Student: What is the target, and where does the antibody sit on it?

Tutor: It is an Actinomycetes protein containing a BetI-type transcriptional repressor C-terminal domain. The site is mostly helical, mixing acidic side chains with hydrophobic patches. Structures and outcomes here are computed, so read every effect on binding as a prediction.

Student: The target sequence is: MRGLTGRRAVDALQSLLEELLPIDEERRVETIVLLEFIVAARTKPVFRPVTEQMAGDMRQVVTDALRGLAVLEPREQTALLTAIIEGLSLDAVTPNGSLGVERLRRTLRAHIRSLLV

The starting Fv is: VH: DVQLQESGPSLVKPSQTLSLTCSVTGDSKGSSYLSWIRKFPGNRLEYMGFVRILGSKYYNPSLKSRISITRDTSKNQYYLDLNSVTTEDTATYYCANKNFDYWGQGTLVTVSA VL: DIVLTQSPATLSVTPGNSVSLSCRASQSVFIFLHWYQQKSHESPRLLIKYASIPVSGIPSRFSGSGSGTDFTLSINSVETEDFGMYFCQQVLGRSRTFGGGTKLEIK

Co-folded model of the target and the binder:
Amino acid sequence: MRGLTGRRAVDALQSLLEELLPIDEERRVETIVLLEFIVAARTKPVFRPVTEQMAGDMRQVVTDALRGLAVLEPREQTALLTAIIEGLSLDAVTPNGSLGVERLRRTLRAHIRSLLV
Amino acid sequence: DVQLQESGPSLVKPSQTLSLTCSVTGDSKGSSYLSWIRKFPGNRLEYMGFVRILGSKYYNPSLKSRISITRDTSKNQYYLDLNSVTTEDTATYYCANKNFDYWGQGTLVTVSA
Amino acid sequence: DIVLTQSPATLSVTPGNSVSLSCRASQSVFIFLHWYQQKSHESPRLLIKYASIPVSGIPSRFSGSGSGTDFTLSINSVETEDFGMYFCQQVLGRSRTFGGGTKLEIK
Repeated sequence: MRGLTGRRAVDALQSLLEELLPIDEERRVETIVLLEFIVAARTKPVFRPVTEQMAGDMRQVVTDALRGLAVLEPREQTALLTAIIEGLSLDAVTPNGSLGVERLRRTLRAHIRSLLV
Repeated sequence: DVQLQESGPSLVKPSQTLSLTCSVTGDSKGSSYLSWIRKFPGNRLEYMGFVRILGSKYYNPSLKSRISITRDTSKNQYYLDLNSVTTEDTATYYCANKNFDYWGQGTLVTVSA
Repeated sequence: DIVLTQSPATLSVTPGNSVSLSCRASQSVFIFLHWYQQKSHESPRLLIKYASIPVSGIPSRFSGSGSGTDFTLSINSVETEDFGMYFCQQVLGRSRTFGGGTKLEIK
């Protein structure tokens, strides 16, 4: 059941994860560059260390936060949450995407609420 | 294991730019950014900011007009530039990884005429 | 801006006794708070992450608790090697603010 503690947890996790989302111009540019590196890493090994560092840091932050929140199955939930963050980021920075910053935040929050219920 | 080490001048004159380097060695695969932190006389810690490895940055608002944090990925080095220093910028400067579980040894910078 | 207030500023303790160090945030940081130890002439050492998760290799006598605005670092049966400065840090947002520290010293 969601309560004041549950809303604080949702707000806190949202704030933490927004560091990883393209919610301002600088983070938008970073997201675009990261996507280019991910594509390049498929054929050019020199780009793999950077993409692996960023993915590893994301997983560690998410896993630690979920464990601190006593979320069940934190490994599986980390994989889902990081996939959602990556998908939201891709949609937000592509020309045919539908997510502005406000909608991006709202969509992430909806998932976080479902995770912490 | 990751090892971080700060280097740069130990004495800077007022109004000059303080420039420091953080060299990162070892396995850094788990870090996507590098932070700068300073400790003033009297044991107060101040978070100065970070740069992510693909270029996005955060600067403490109290320093925003004076601070620049940059990186050279080919050398695995990170840089702190603090412009227009005063004696109030005398501190021990540290670099740290994203998770704050690895810190450099720190370098004392004294700002004095 | 999130301000962290640590108390007491200095805590004198006889080795073998237990202590609690307080950190209070000016607004809720939920569980996003880290604890550090810093001994003379050393770099800060991360002890506890996210209020309650001990870092690998940290002695079991260290524990963290709290959420929201009130946080506690507990040290059961203080040892002589534990004397030094202790800092809290909020990691909720990018500002990453530190508390003013508590000096733990021998009584």

How do we name residues?

Tutor: Numbering runs sequentially along each chain. Antibody residues carry VH or VL, and the rest belong to the target. Each candidate is built on and compared with the current lead, initially this Fv.

Student: What happens with VH Ser28→Thr and VH Leu54→Ile?

Tutor: The candidate ranks far worse. VH Ser28 has no steady contact, while VH Leu54 in CDR-H2 lies against Glu30, Val33, Leu34, Phe37, Val50 and Met54. The edited antibody has no reliable modelled pose, so the cause stays unclear.

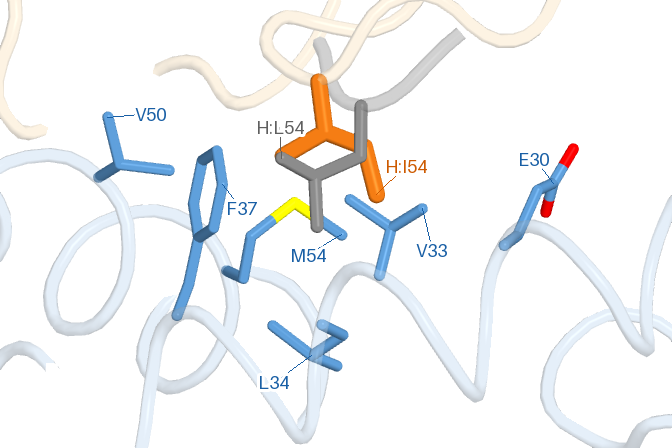
VH Leu54→Ile is shown near Val33, Leu34, Phe37 and Met54, with the old side chain gray, the new one orange and target residues blue. Here and below, any dashes link polar atoms that lie close in one sampled model; the discussion ignores those that don't recur across predictions.

Student: And VH Ser31→Tyr with VL Arg94→Asn?

Tutor: We expect a far weaker binder, with no dependable pose. VH Ser31 only grazes Gln53 and Asp57, and VL Arg94 in CDR-L3 rests against Glu19, though near the like-charged Arg27. Losing a positive charge beside acidic residues may hurt, but so may the bulky tyrosine.

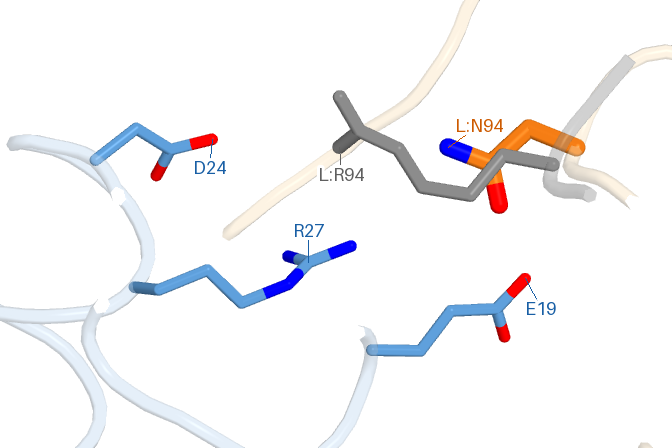
VL Arg94→Asn is shown with Glu19, Asp24 and Arg27.

Student: What about VH Lys98→Ile and VL Ile53→Leu?

Tutor: That ranks far better and becomes the current lead. In CDR-H3, VH Ile98 keeps the lysine's contact with Asp57 and adds Val61. In CDR-L2, VL Leu53 settles against Asp64 and Arg67, which isoleucine only brushes. VH Gly30 also gains a backbone hydrogen bond to Asp57. Closer packing probably helps, though neither edit can take the credit alone.

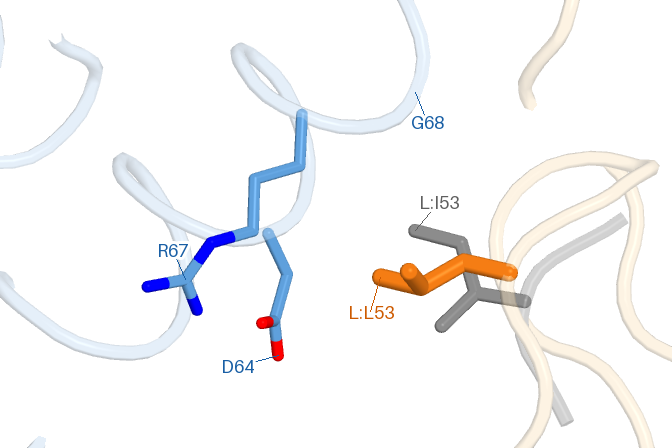
VL Ile53→Leu appears beside Asp64, Arg67 and Gly68.

Student: How does VH Gly30→Ser with VH Ser56→Gly fare?

Tutor: It ranks worse. The backbone hydrogen bond from VH position 30 moves from Asp57 to Gln53, and VH Gly56 loses the serine's hydrogen bond to Glu30 and its packing against Glu26. A new salt bridge from VH Arg52 to Glu19 apparently cannot compensate.

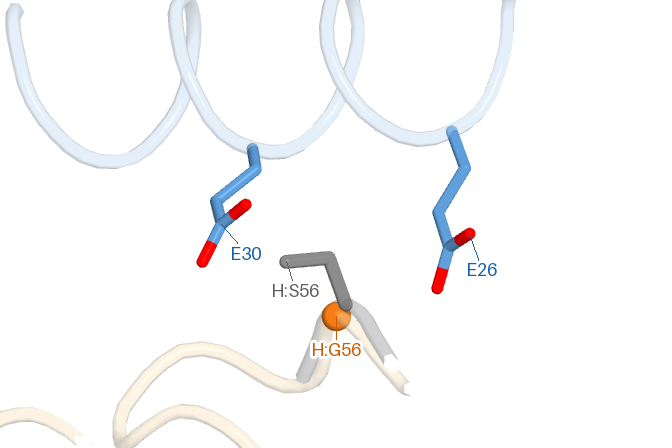
VH Ser56→Gly is drawn with Glu26 and Glu30.

Student: Suppose we make VH Tyr33→Ser and VL Leu92→Thr.

Tutor: A weaker binder is expected. Neither VH side chain has a steady contact, and both VL side chains merely skim Ser15. The effect may be indirect, since VH Gly30 loses its bond to Asp57 and VH Ile98 leaves Val61.

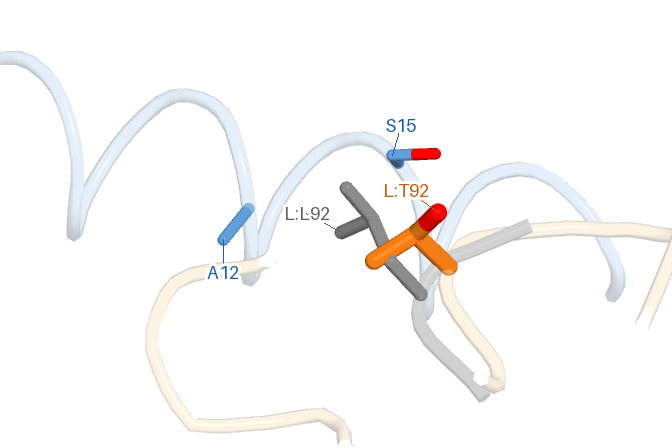
VL Leu92→Thr is shown near Ala12 and Ser15.

Student: What do VH Ser31→Leu and VH Gly55→Pro do?

Tutor: The ranking is about level, so the current lead stays. VH Pro55 meets Glu30 and Val33, where glycine hardly touches, and VH Ile53 reaches Phe37. But VH Leu31 loses the serine's backbone hydrogen bond to Gln53, and backbone bonds to Asp57 and Glu26 go too. Gains and losses seem to cancel.

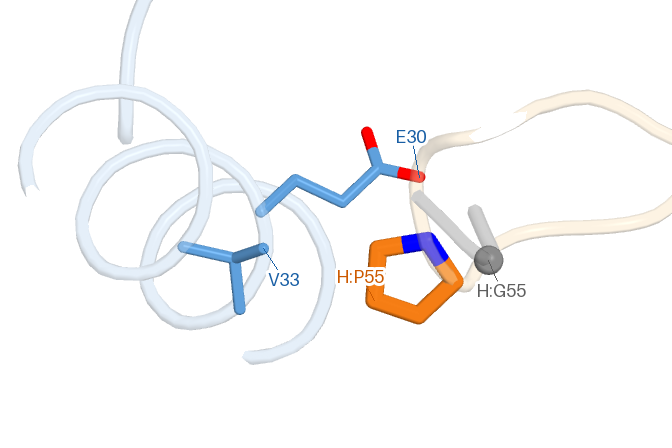
VH Gly55→Pro appears with Glu30 and Val33.

Student: And VH Ser32→Asn with VH Ser56→Lys?

Tutor: This candidate ranks far worse. VH Ser32 in CDR-H1 nestles against Met54 and hydrogen-bonds to Asp57 through both backbone and side chain, while VH Ser56 bonds to Glu30. Longer side chains may disrupt these short links, but no trustworthy pose emerges to check that.

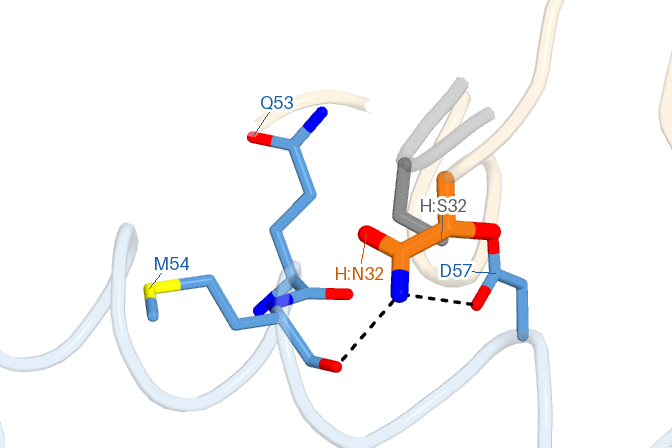
VH Ser32→Asn is drawn beside Gln53, Met54 and Asp57.

Student: What comes of VH Ser28→Thr with VL Phe32→Trp?

Tutor: It is expected to be a stronger binder and becomes the current lead. In CDR-L1, VL Trp32 keeps the phenylalanine's contacts with Ala12 and Leu16, adds Ala65 and Leu69, and hydrogen-bonds to Ser15 and the Ala12 backbone. Indole offers a broader face and an NH donor. VH Thr28 only grazes Gln53, where serine makes a backbone bond, so the tryptophan is the likelier contributor.

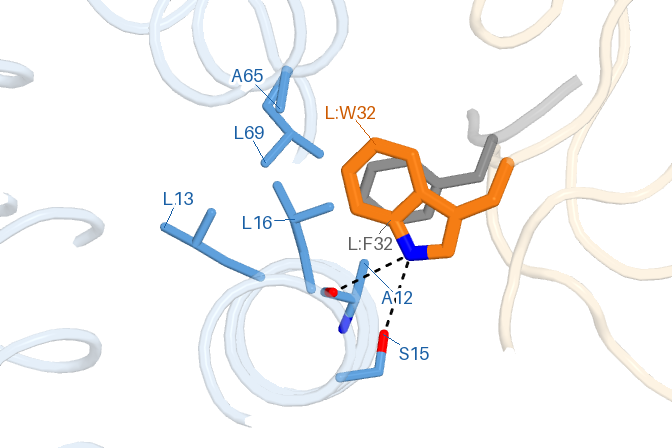
VL Phe32→Trp is shown among Ala12, Ser15, Leu16, Ala65 and Leu69.

Student: How about VH Gly30→Phe and VL Ile31→Pro?

Tutor: The pair ranks worse. VH Phe30 reaches Pro49 and Val50 but gives up the backbone bond to Asp57. VL Pro31 still touches Gly68 and Leu69, yet VL Phe30 loses Asp11 and Ala12, and VL Trp32 loses its bond to Ala12. Proline's rigid backbone may be displacing its neighbours.

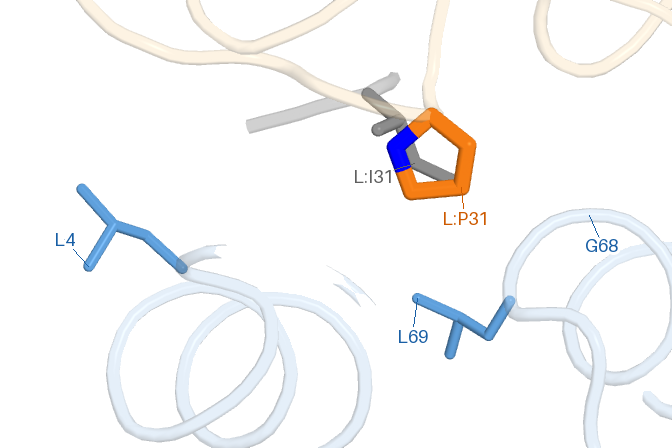
VL Ile31→Pro appears with Leu4, Gly68 and Leu69.

Student: And VH Tyr33→Gln with VH Leu54→Ile?

Tutor: It ranks better and takes over as the current lead. VH position 33 has no steady contact either way. VH Ile54 keeps Met54 and trades Glu30, Val33 and Leu34 for Phe37, while VL Arg94 gains a salt bridge to Glu26. These shifts don't clearly explain the gain.

This lead now carries both edits of the first candidate, which ranks far worse than the start, so their effect seems to depend on the surrounding sequence.

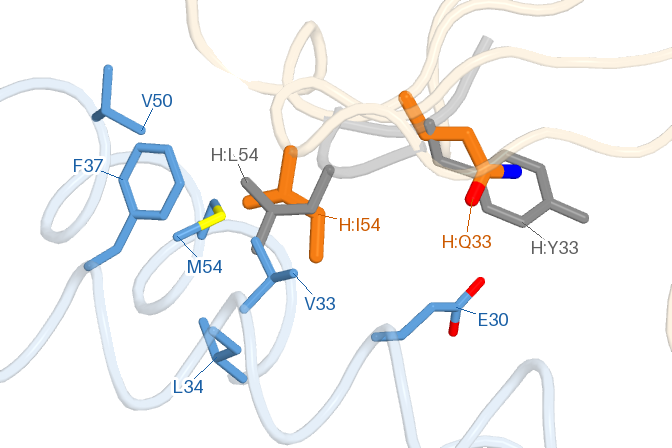
VH Leu54→Ile and VH Tyr33→Gln are shown with Glu30, Val33, Leu34, Phe37 and Met54.

Student: What about VH Ser56→Thr and VL Arg96→Lys?

Tutor: Predicted binding is essentially unchanged, and neither edit is kept. VH Thr56 loses the hydrogen bond to Glu30 but still leans on it and adds Val33, plausibly an even exchange. VL position 96 has no steady contact before or after.

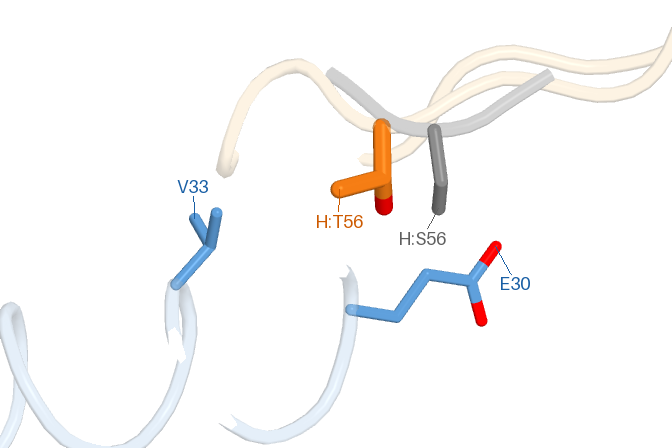
VH Ser56→Thr is drawn with Glu30 and Val33.

Student: And VL Ile31→Gln with VL Arg96→Lys?

Tutor: Again the ranking is about the same, and the current lead stands. VL Gln31 holds Leu69 but lets go of Leu4 and Gly68, while VL Lys96 stays out of steady contact. A new hydrogen bond from VL Ser52 to the Gly68 backbone may offset the loss.

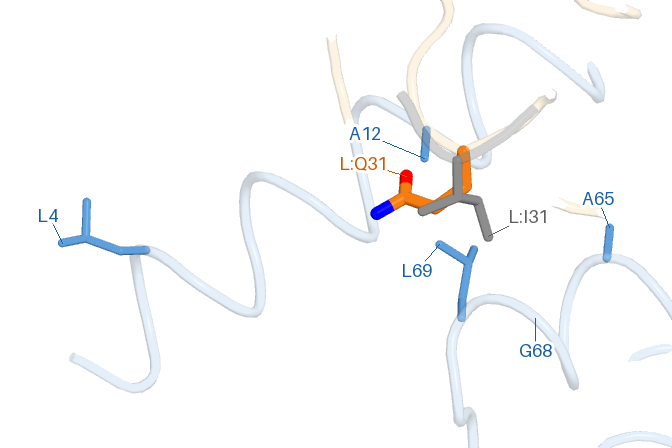
VL Ile31→Gln is shown near Leu4, Gly68 and Leu69.

Student: How do VH Ile53→Leu and VL Trp32→Leu compare?

Tutor: They are expected to give a weaker binder. VH Leu53 keeps Val50 but swaps Met54 for Gln53. VL Leu32 only brushes Ser15 and Leu16, without the tryptophan's packing or hydrogen bonds. Hydrophobicity alone seems insufficient there.

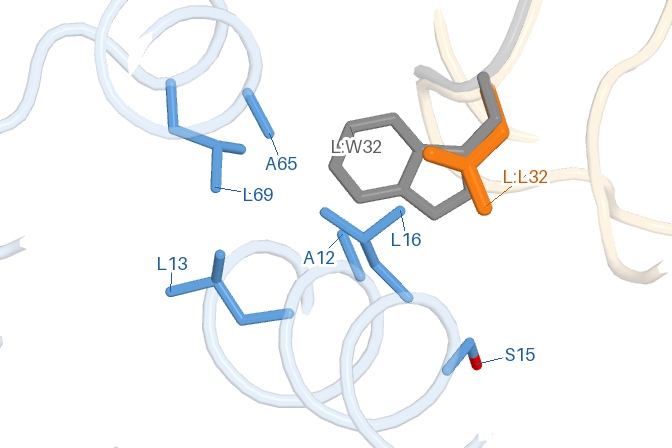
VL Trp32→Leu appears among Ala12, Ser15, Leu16 and Ala65.

Student: What of VL Phe30→Ile with VL Trp32→Asp?

Tutor: That candidate ranks far worse. VL Ile30 retains Asp11 and Ala12 but loses Ser15, and VL Asp32 makes no steady contact at all. A short, charged side chain is probably a poor match for the nonpolar patch that tryptophan covers.

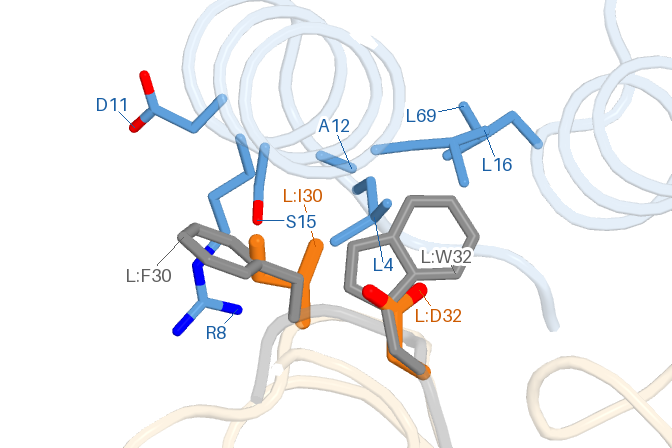
VL Trp32→Asp and VL Phe30→Ile are drawn with Asp11, Ala12, Ser15 and Leu16.

Student: And VH Gly30→Asn with VH Ser32→Phe?

Tutor: These rank worse. VH Asn30 loses the backbone bond to Asp57 and finds no replacement. VH Phe32 keeps its own backbone bond and adds Met58, but has no hydroxyl to offer Asp57. The extra packing apparently doesn't repay the lost polar links.

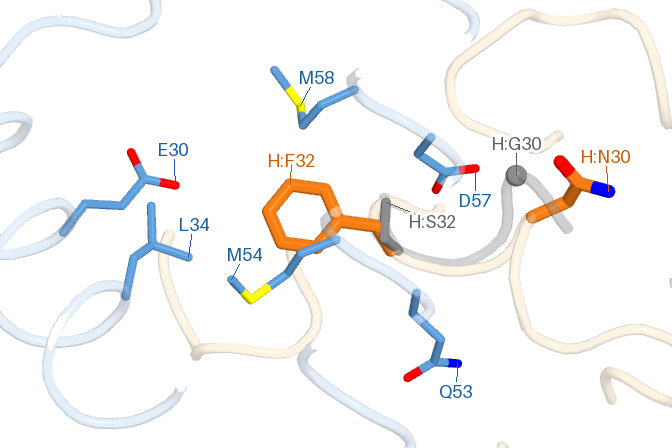
VH Ser32→Phe and VH Gly30→Asn are shown with Met54, Asp57 and Met58.

Student: What happens with VL Ile31→Glu and VL Trp32→Met?

Tutor: We expect a weaker binder. VL Glu31 keeps only Leu69, and VL Met32 scarcely reaches Ala12 and Leu16. Glutamine at VL position 31 sheds the same contacts in a candidate that ranks level, which points toward the missing indole, though the added negative charge may matter too.

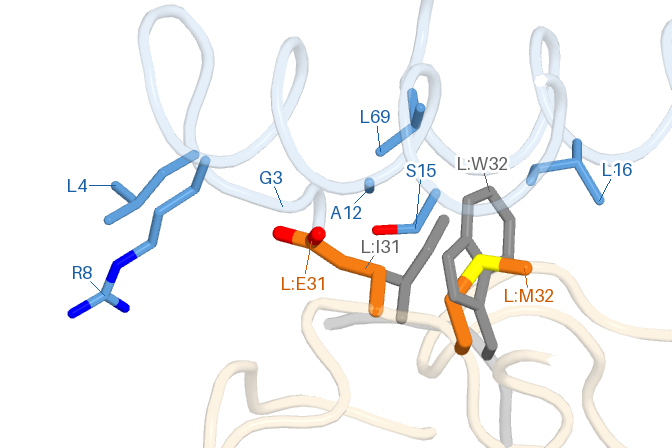
VL Trp32→Met and VL Ile31→Glu appear with Leu4, Ala12, Leu16 and Leu69.

Student: And VH Thr28→Lys with VL Phe30→Arg?

Tutor: The result ranks far worse. VH Lys28 loses the backbone bond that threonine makes to Gln53 in the current lead. VL Arg30 stays against Asp11 and Ala12 and bonds to the Asp11 backbone, but loses Ser15 and forms no salt bridge. VH Gly30 also loses its bond to Asp57. These losses may add up, though they don't clearly explain so large a drop.

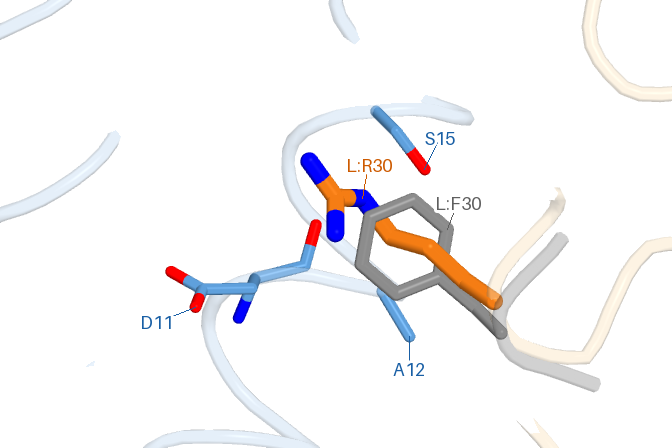
VL Phe30→Arg is shown with Asp11, Ala12 and Ser15.

Student: Which design is best overall?

Tutor: The current lead, which ranks far better than the start and has a confidently predicted interface. It carries VH Ser28→Thr, VH Tyr33→Gln, VH Leu54→Ile, VH Lys98→Ile, VL Phe32→Trp and VL Ile53→Leu.

Its sequence is: VH: DVQLQESGPSLVKPSQTLSLTCSVTGDTKGSSQLSWIRKFPGNRLEYMGFVRIIGSKYYNPSLKSRISITRDTSKNQYYLDLNSVTTEDTATYYCANINFDYWGQGTLVTVSA VL: DIVLTQSPATLSVTPGNSVSLSCRASQSVFIWLHWYQQKSHESPRLLIKYASLPVSGIPSRFSGSGSGTDFTLSINSVETEDFGMYFCQQVLGRSRTFGGGTKLEIK

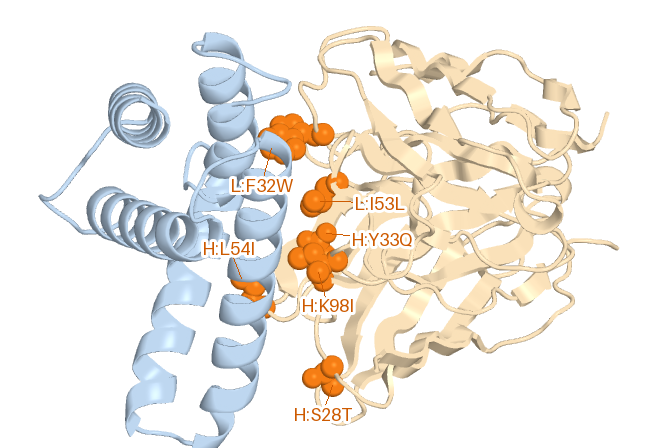
The final complex shows the target pale blue, the binder pale orange and side chains that differ from the start as orange spheres.

Student: So what does this target want from a binder?

Tutor: The predictions favor a large aromatic with a hydrogen-bond donor at VL position 32, covering Ala12, Leu16 and Ala65, with VL Phe30 alongside. They favor aliphatic side chains at VH positions 53 and 54 against Phe37, Val50 and Met54, at VH position 98 against Asp57, and at VL position 53 against Asp64 and Arg67.

Small residues suit the polar contacts: VH Gly30 and VH Ser32 at Asp57, and VH Ser56, or threonine, at Glu30. Positive charges sit where they form salt bridges, with VH Arg52 at Glu30, VL Lys49 at Asp64, and VL Arg94 at Glu19, Glu26 and Glu30.

Since the edits come in pairs, individual blame is uncertain. Still, the predictions argue against shrinking or charging VL Trp32, replacing VL Phe30 or VL Arg94, and enlarging VH Gly30 or VH Ser32.